# Fitting an antibody to the strands and acidic loop of an ACT domain

A methionine, flexible and nonpolar, lay among the largely polar strand residues of this binding site, near a loop rich in acidic side chains. The target was an ACT domain-containing protein from Gudongella, possibly just one domain of it, and the binder was an antibody Fv.

Target sequence: MTKTLHAMVKNGPESLMRITGLMKRRGCEVKSLRLELDEDSSMSTLVITLGANDDEMDNIIMQMRRFQDVFQLIEKYN

Starting design: VH: DVQLQESGPSLVKPSQTLSLTCSVTGDSVTNRGWSWIRKFPGNRLEYMGYVLFDGFTVYNPSLKSRISITRDTSKNQYYLDLNSVTTEDTATYYCANRFSGYWGQGTLVTVSA VL: DIVLTQSPATLSVTPGNSVSLSCRASQSVRILVHWYQQKSHESPRLLIKYASTRVSGIPSRFSGSGSGTDFTLSINSVETEDFGMYFCQQFDLESNTFGGGTKLEIK

Modelled complex:
Amino acid sequence: MTKTLHAMVKNGPESLMRITGLMKRRGCEVKSLRLELDEDSSMSTLVITLGANDDEMDNIIMQMRRFQDVFQLIEKYN
Amino acid sequence: DVQLQESGPSLVKPSQTLSLTCSVTGDSVTNRGWSWIRKFPGNRLEYMGYVLFDGFTVYNPSLKSRISITRDTSKNQYYLDLNSVTTEDTATYYCANRFSGYWGQGTLVTVSA
Amino acid sequence: DIVLTQSPATLSVTPGNSVSLSCRASQSVRILVHWYQQKSHESPRLLIKYASTRVSGIPSRFSGSGSGTDFTLSINSVETEDFGMYFCQQFDLESNTFGGGTKLEIK
């Protein structure tokens, strides 16, 4: 399945390394990724589109919610 | 520098749709997230919702059935539509970027018969 | 809904003195709190992001602290231009609410 996730992440580049490392370890396809940095803080908006089977997708999302530097994780449903 | 300017009617009748425009200069509307906030009489602020740089929207649950935030990238504008207004929707409406560092001047909208 | 309670509602201070403004959340919002100043006939001005990060261009006499449910905006040596309304905002998950505000006025 394909799912787009939106999150706020602290220390965007470092969080991105952890997030993409998770994707690689799980064999998840990263279809697209964009980071919008906040000019005045270490917070960023992350938009990432993933491809995975349904069970692995749920596990990946659950693991991302447990990262200390990931906030406001929202799944886009269309 | 990014600048925002609200425009639209100052008076809307009950049951109609309130439609506002935010004109953005100094950056593309597709490069940032953008929000609508309103201030009621009595100094109460309410966050209405936002649109992200990819067009994804998040709305205040109290408004979710009535609100729409859209963009026109060719005009570098984004919009607020609020359906089925009542006198309780009388407020000053602000546009702002999602990180809230840039704000428009605000526009007062009165809902009255 | 997450309720933010700001106290006091009105704070009278002589310029040069220091003050602290309180914002309490009905449940944990971690560090996802912003602080704003709004003077009469002006748009809100963002002062502090994410509980403690001062926005570029905001004077160093403004500082924010707290996490979880209790948040404080401190103004060290209040100046005459600091009088006005102050609001806190939380935005954890899809909840996004403002406090009722604190009016800072000259004593």

All structures and binding effects described here were computed, and none was measured in a laboratory. Binder residues carry H: for the heavy chain or L: for the light, while target residues, such as that methionine, M8, have no prefix. Numbering is sequential along each chain and follows no antibody scheme. A script chose the edits, and each candidate was compared with the template, the best design up to that point.

## The heavy-chain loops over the strands

The first candidate combined H:N31E and H:F99H. H:N31 only grazed R34 and E36, while H:F99 rested against E36 and D38. Predicted binding was about unchanged, and the template stayed. The histidine lay against M8, the glutamate sat near the like-charged E36, and the links from H:T30 to R34 and H:R32 to E39 disappeared. The contacts did not explain why this cost so little.

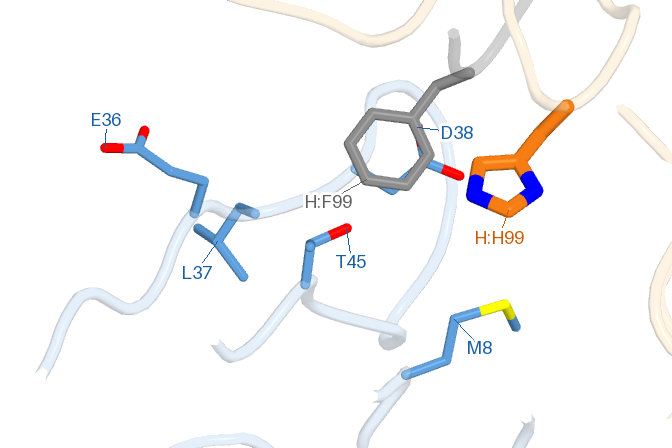
H:F99H near M8, E36 and D38, with the old side chain in gray, the new one in orange and target residues in blue. The close-ups each come from a single predicted structure, whose polar contacts are dashed; the text counts only contacts that most of the models share.

Next came H:R98S with L:K49R. H:R98, in CDR-H3, touched M8 and hydrogen-bonded to T45 and Q72; the framework residue L:K49 formed a salt bridge with D38. By the model, this candidate was far less likely to bind. It could not be placed reliably on the target. Serine plausibly lacked the reach to replace arginine, although either edit could have been responsible.

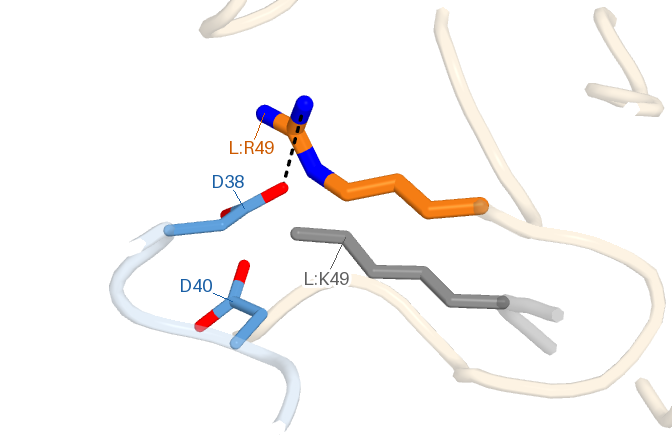
L:K49R beside D38 and D40.

H:F53H and H:F56V altered two CDR-H2 rings together. H:F53 covered R34, E36, T45 and V47, and H:F56 met H6, I74 and K76. The pair was predicted to destabilize the complex severely. No dependable binding arrangement emerged, perhaps because too much nonpolar surface had been removed.

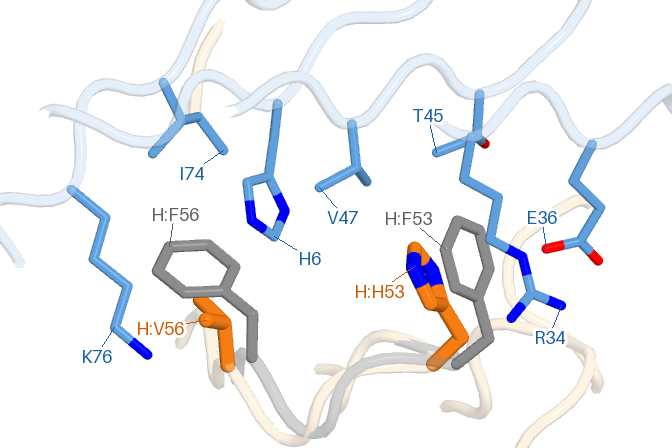
H:F53H and H:F56V with H6, R34, V47 and I74.

H:F56V was then tried alone, replacing the ring against H6, I74 and K76. A weaker binder was expected. Valine kept H6 and K76 but missed I74, and H:Y102 lost its hydrogen bond to E39. The smaller side chain probably covered this patch less well. The milder penalty also suggested that H:F53H had added harm in the preceding pair.

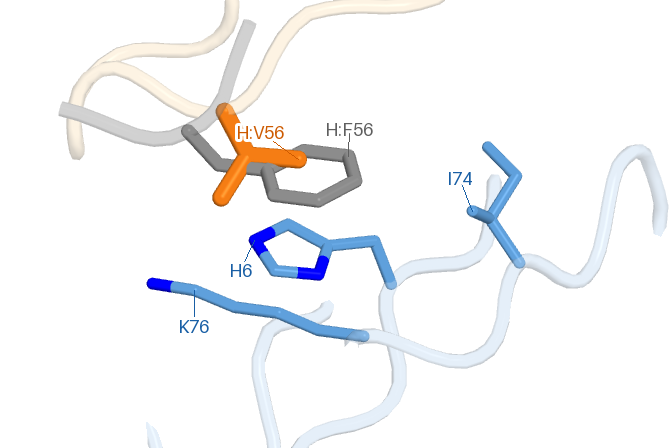
H:F56V beside H6, I74 and K76.

H:N31Y and H:F99G revisited the asparagine skimming R34 and E36 and the ring on E36 and D38. The model found binding about as likely as before, and neither edit was kept. Tyrosine remained marginal, glycine made no lasting contact, and H:L52 slipped off T45. The H:F99 ring appeared dispensable in this template.

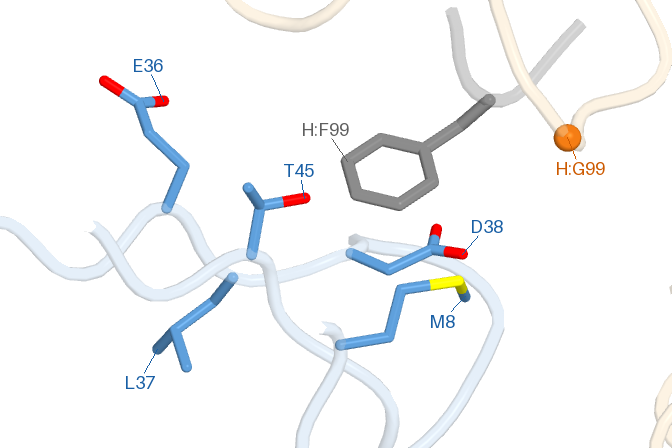
H:F99G near E36, L37 and D38.

## CDR-H3, CDR-L1 and the surface around T45

H:R98G was paired with L:R30N, replacing the arginine that reached M8, T45 and Q72 and another that leaned on F71. The candidate was less likely to bind, by the model. Glycine held no steady contact and asparagine only brushed F71. L:L32 also left F71, although H:D54 gained V47. Thinner contact in both regions was a plausible cause.

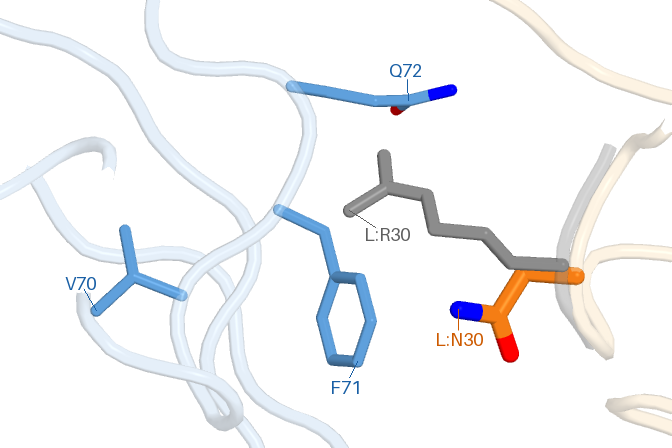
L:R30N beside V70, F71 and Q72.

Another candidate carried H:F53Y and L:T53S. The phenylalanine sat on R34, E36, T45 and V47, whereas the threonine scarcely met D40. These edits were predicted to destabilize the complex. Tyrosine retained only R34 and V47, serine had no stable partner, and other heavy-chain contacts with R34, T45 and E36 fell away. The added hydroxyl may have shifted the ring and its neighbours, though it was not tested alone.

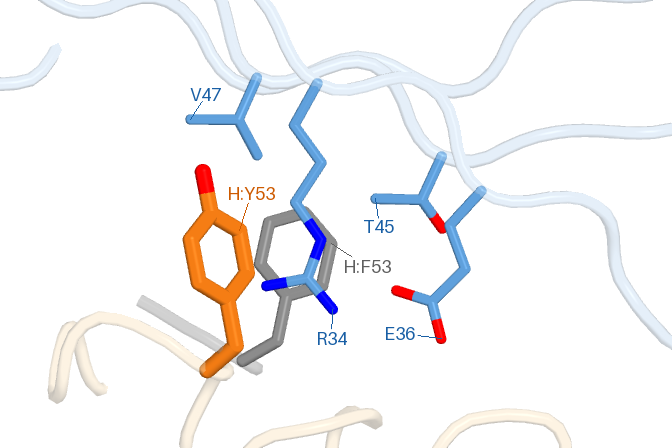
H:F53Y with R34, E36, T45 and V47.

H:N31E returned alongside H:R98L, changing the residue at the fringe of R34 and E36 and the one spanning M8, T45 and Q72. The result was expected to be a weaker binder. Glutamate formed a salt bridge with R34 but also approached E36, while leucine found no steady contact. H:F53, H:F99 and H:Y102 lost their hold on T45, E36 and E39, respectively. Nonpolar character alone apparently could not replace the arginine.

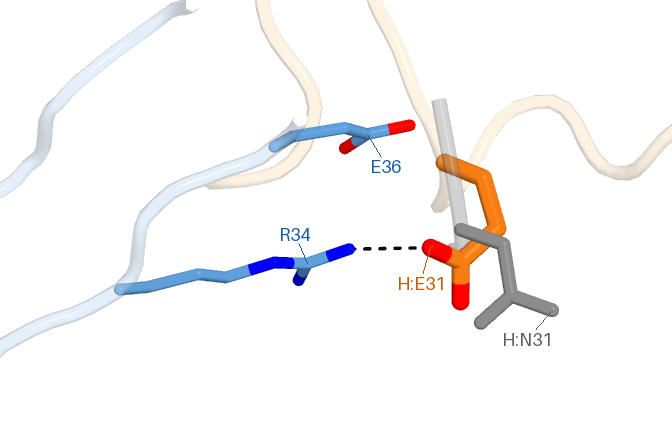
H:N31E beside R34 and E36.

H:G33D gave a side chain to a CDR-H1 glycine that just reached E36. This edit made binding less likely, by the model, and left the binder's placement uncertain. Crowding or repulsion from E36 could have accounted for it.

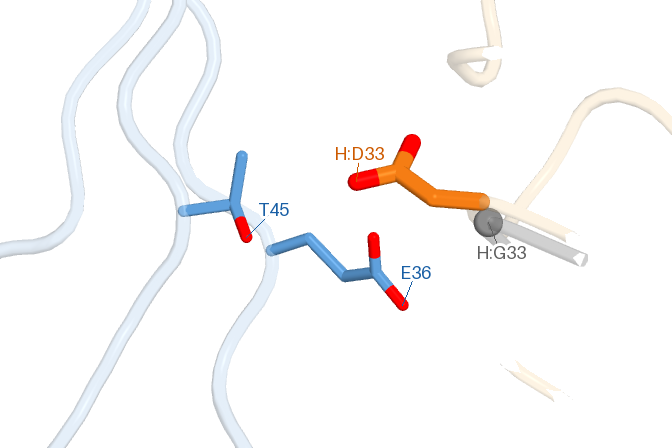
H:G33D near E36 and T45, with the candidate laid onto the template's pose.

H:R98F and L:R30S replaced the arginine on M8, T45 and Q72 and the arginine on F71. Together they were predicted to stabilize the complex, and the candidate became the template. Phenylalanine settled against T45, while serine hardly reached F71. H:N31 gained a hydrogen bond to R34, H:D54 met V47 and H:F99 met S44. In exchange, H:L52 and H:F53 left T45, and L:F91 lost its backbone bond to Q72. A broad, flat ring may have filled space that serine, glycine and leucine could not, but its effect was never separated from that of L:R30S.

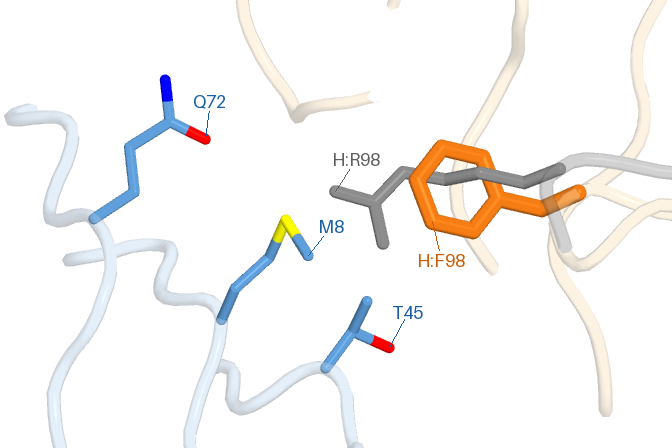
H:R98F among M8, T45 and Q72.

## The acidic loop and the neighbouring strand

H:F53S was combined with H:Y102A. In this template H:F53 lay across R34, L35, E36 and V47, and H:Y102 both touched and hydrogen-bonded to E39. A much weaker binder was expected. Serine kept only R34, alanine had no lasting contact, and H:F98 and H:F99 both came off T45. Removing two rings probably loosened the wider interface, since L:E94 also lost its bond to Q72.

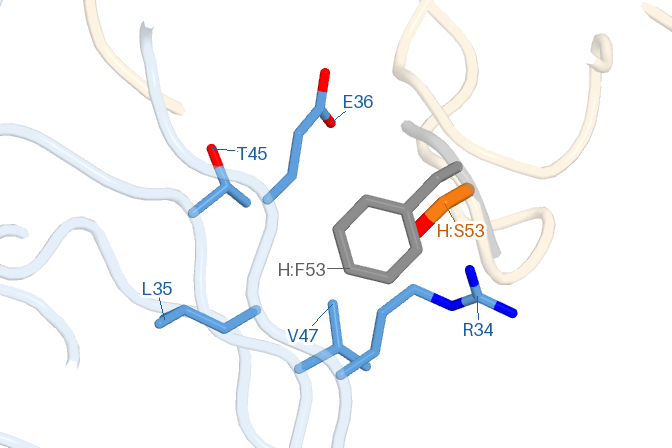
H:F53S with R34, L35, E36 and V47.

L:V33L lengthened a CDR-L1 residue that had no regular contact with the target. The predicted stability of the complex was essentially the same, so valine stayed. Leucine did not engage the target either, which likely explained the indifference, although L:K49 lost a salt bridge to D40.

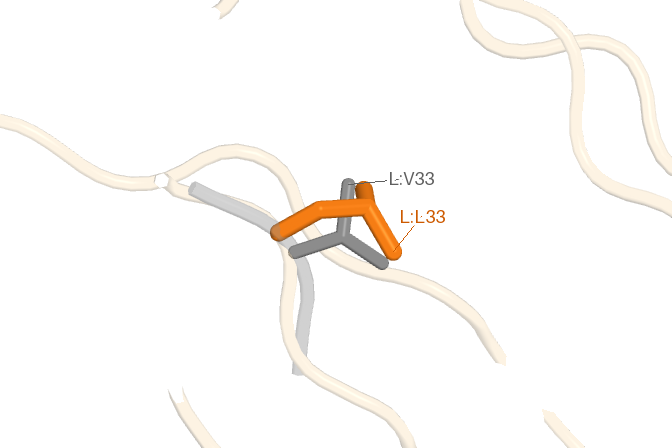
L:V33L, with no target residue near enough to be drawn.

H:G101K changed a CDR-H3 glycine that likewise lacked a steady partner. This candidate was more likely to bind, by the model, and took over as the template. Lysine lay along D40 and formed salt bridges with both E39 and D40. A long, positive side chain seemed to suit the acidic loop well enough to outweigh two losses: the H:F99 contact with T45 and the L:K49 bridge to D40.

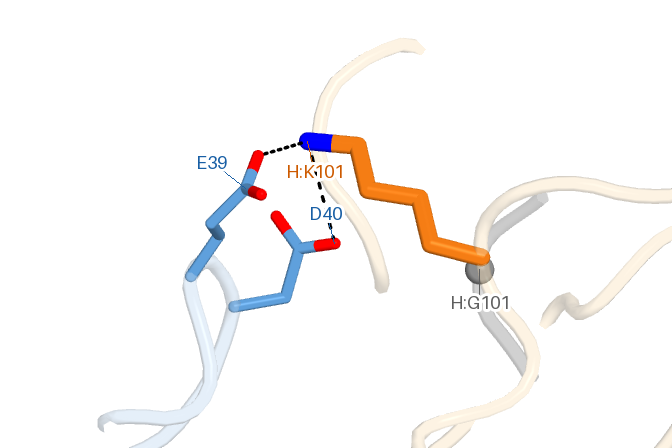
H:G101K beside E39 and D40.

H:N31E and H:G33Y came next. By now H:N31 hydrogen-bonded to R34, and the H:G33 backbone to E36. The model predicted a large destabilization of the complex. Yet glutamate bridged to R34, and tyrosine touched E36 and hydrogen-bonded to H6 and T45. Meanwhile H:T30 lost its backbone bond to R34, and H:R32 switched its salt bridge from E39 to E36. Taken with H:G33D, this suggested that the loop fitted best with glycine, and that new contacts could not repay disturbing it.

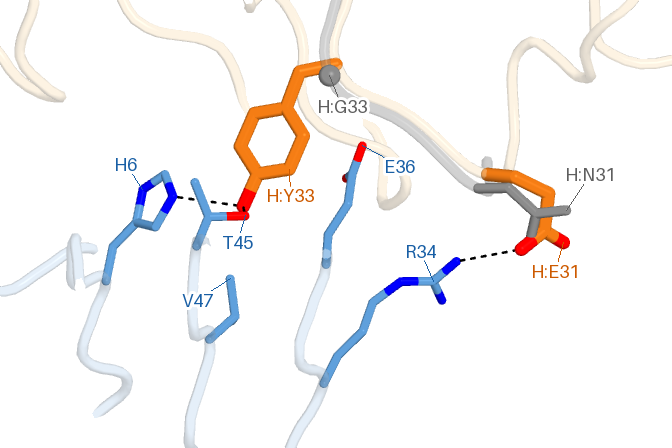
H:G33Y and H:N31E near H6, R34, E36 and T45.

H:F56H and H:K101Y exchanged the ring on H6, I74 and K76 and the lysine bridging E39 and D40. The candidate was expected to bind about as well as the template, which was retained. Histidine kept H6 and K76 but not I74. Tyrosine spread over D38, E39 and D40, hydrogen-bonding to D38 and the D40 backbone. These contacts may have substituted for the salt bridges, though the two edits could also have offset each other.

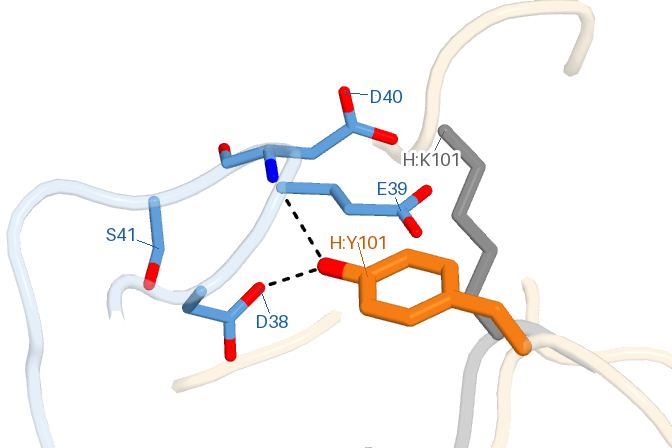
H:K101Y beside D38, E39, D40 and S41.

## The light chain along F71 to I74

L:I31Y and L:L93I were introduced together. L:I31 touched F71, while L:L93 nestled against A7, M8 and I74 and made a backbone hydrogen bond to Q72. Binding became less likely, by the model. Tyrosine still met F71, but isoleucine touched only Q72 and I74, without the backbone bond, and L:E94 also lost its bond to Q72. Branching close to the backbone may have kept isoleucine from fitting as leucine had.

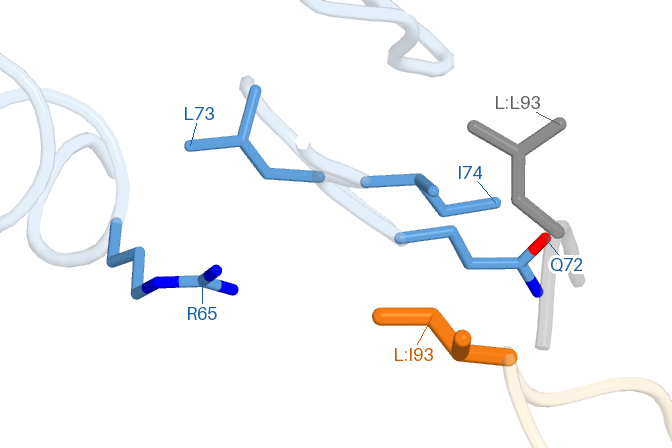
L:L93I near Q72, L73 and I74, with the old binder laid onto the new pose.

L:D92G and L:E94L removed two acidic side chains from CDR-L3. L:D92 rested on Q72, and L:E94 hydrogen-bonded to Q72 and touched I74. The candidate was expected to be a stronger binder and became the template. Glycine only skimmed M8 and Q72, while leucine pressed against Q72 and I74 and made a backbone hydrogen bond to Q72. Elsewhere, L:L32 reached Q72 and L:S56 bonded to D40. Better nonpolar packing, added loop flexibility or less negative charge could each have helped.

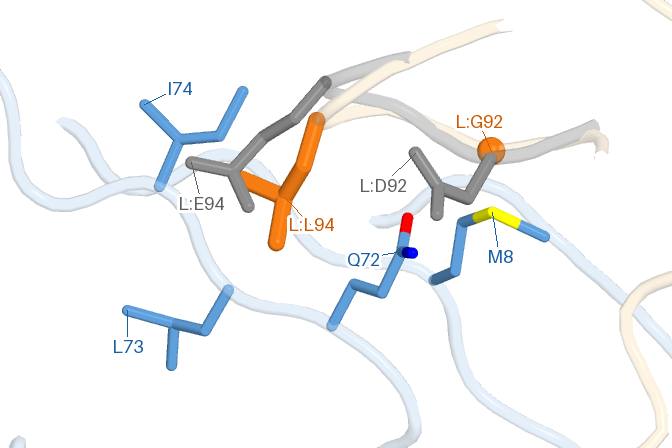
L:E94L and L:D92G with M8, Q72, L73 and I74.

## The whole interface

The best design carried H:R98F, H:G101K, L:R30S, L:D92G and L:E94L. By the model, it was far more likely to bind than the starting design, and its interface was predicted with confidence.

Final design: VH: DVQLQESGPSLVKPSQTLSLTCSVTGDSVTNRGWSWIRKFPGNRLEYMGYVLFDGFTVYNPSLKSRISITRDTSKNQYYLDLNSVTTEDTATYYCANFFSKYWGQGTLVTVSA VL: DIVLTQSPATLSVTPGNSVSLSCRASQSVSILVHWYQQKSHESPRLLIKYASTRVSGIPSRFSGSGSGTDFTLSINSVETEDFGMYFCQQFGLLSNTFGGGTKLEIK

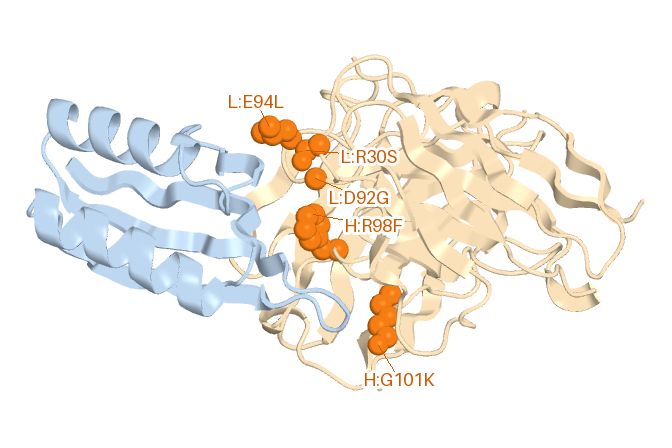
The whole final complex, with the target in pale blue, the binder in pale orange and side chains that differ from the start as orange spheres.

Across the strands, the predictions favored aromatic rings: H:F53 over R34 to E36 and V47, H:F56 on H6 and I74, and H:F98 on T45. At the acidic loop they favored positive charge and hydrogen-bond donors, most clearly H:K101, with L:K49 and H:Y102 alongside. Near M8, Q72 and I74, they preferred the leucines L:L93 and L:L94, which combined nonpolar packing with backbone hydrogen bonds. Many of these preferences rested on paired edits, so individual contributions remained uncertain.

Positions H:99 and L:33 tolerated the replacements tried. The predictions argued against giving H:G33 an acidic or bulky side chain, making H:F53 more polar, shrinking H:F56 to valine, or placing a small or aliphatic residue at H:98.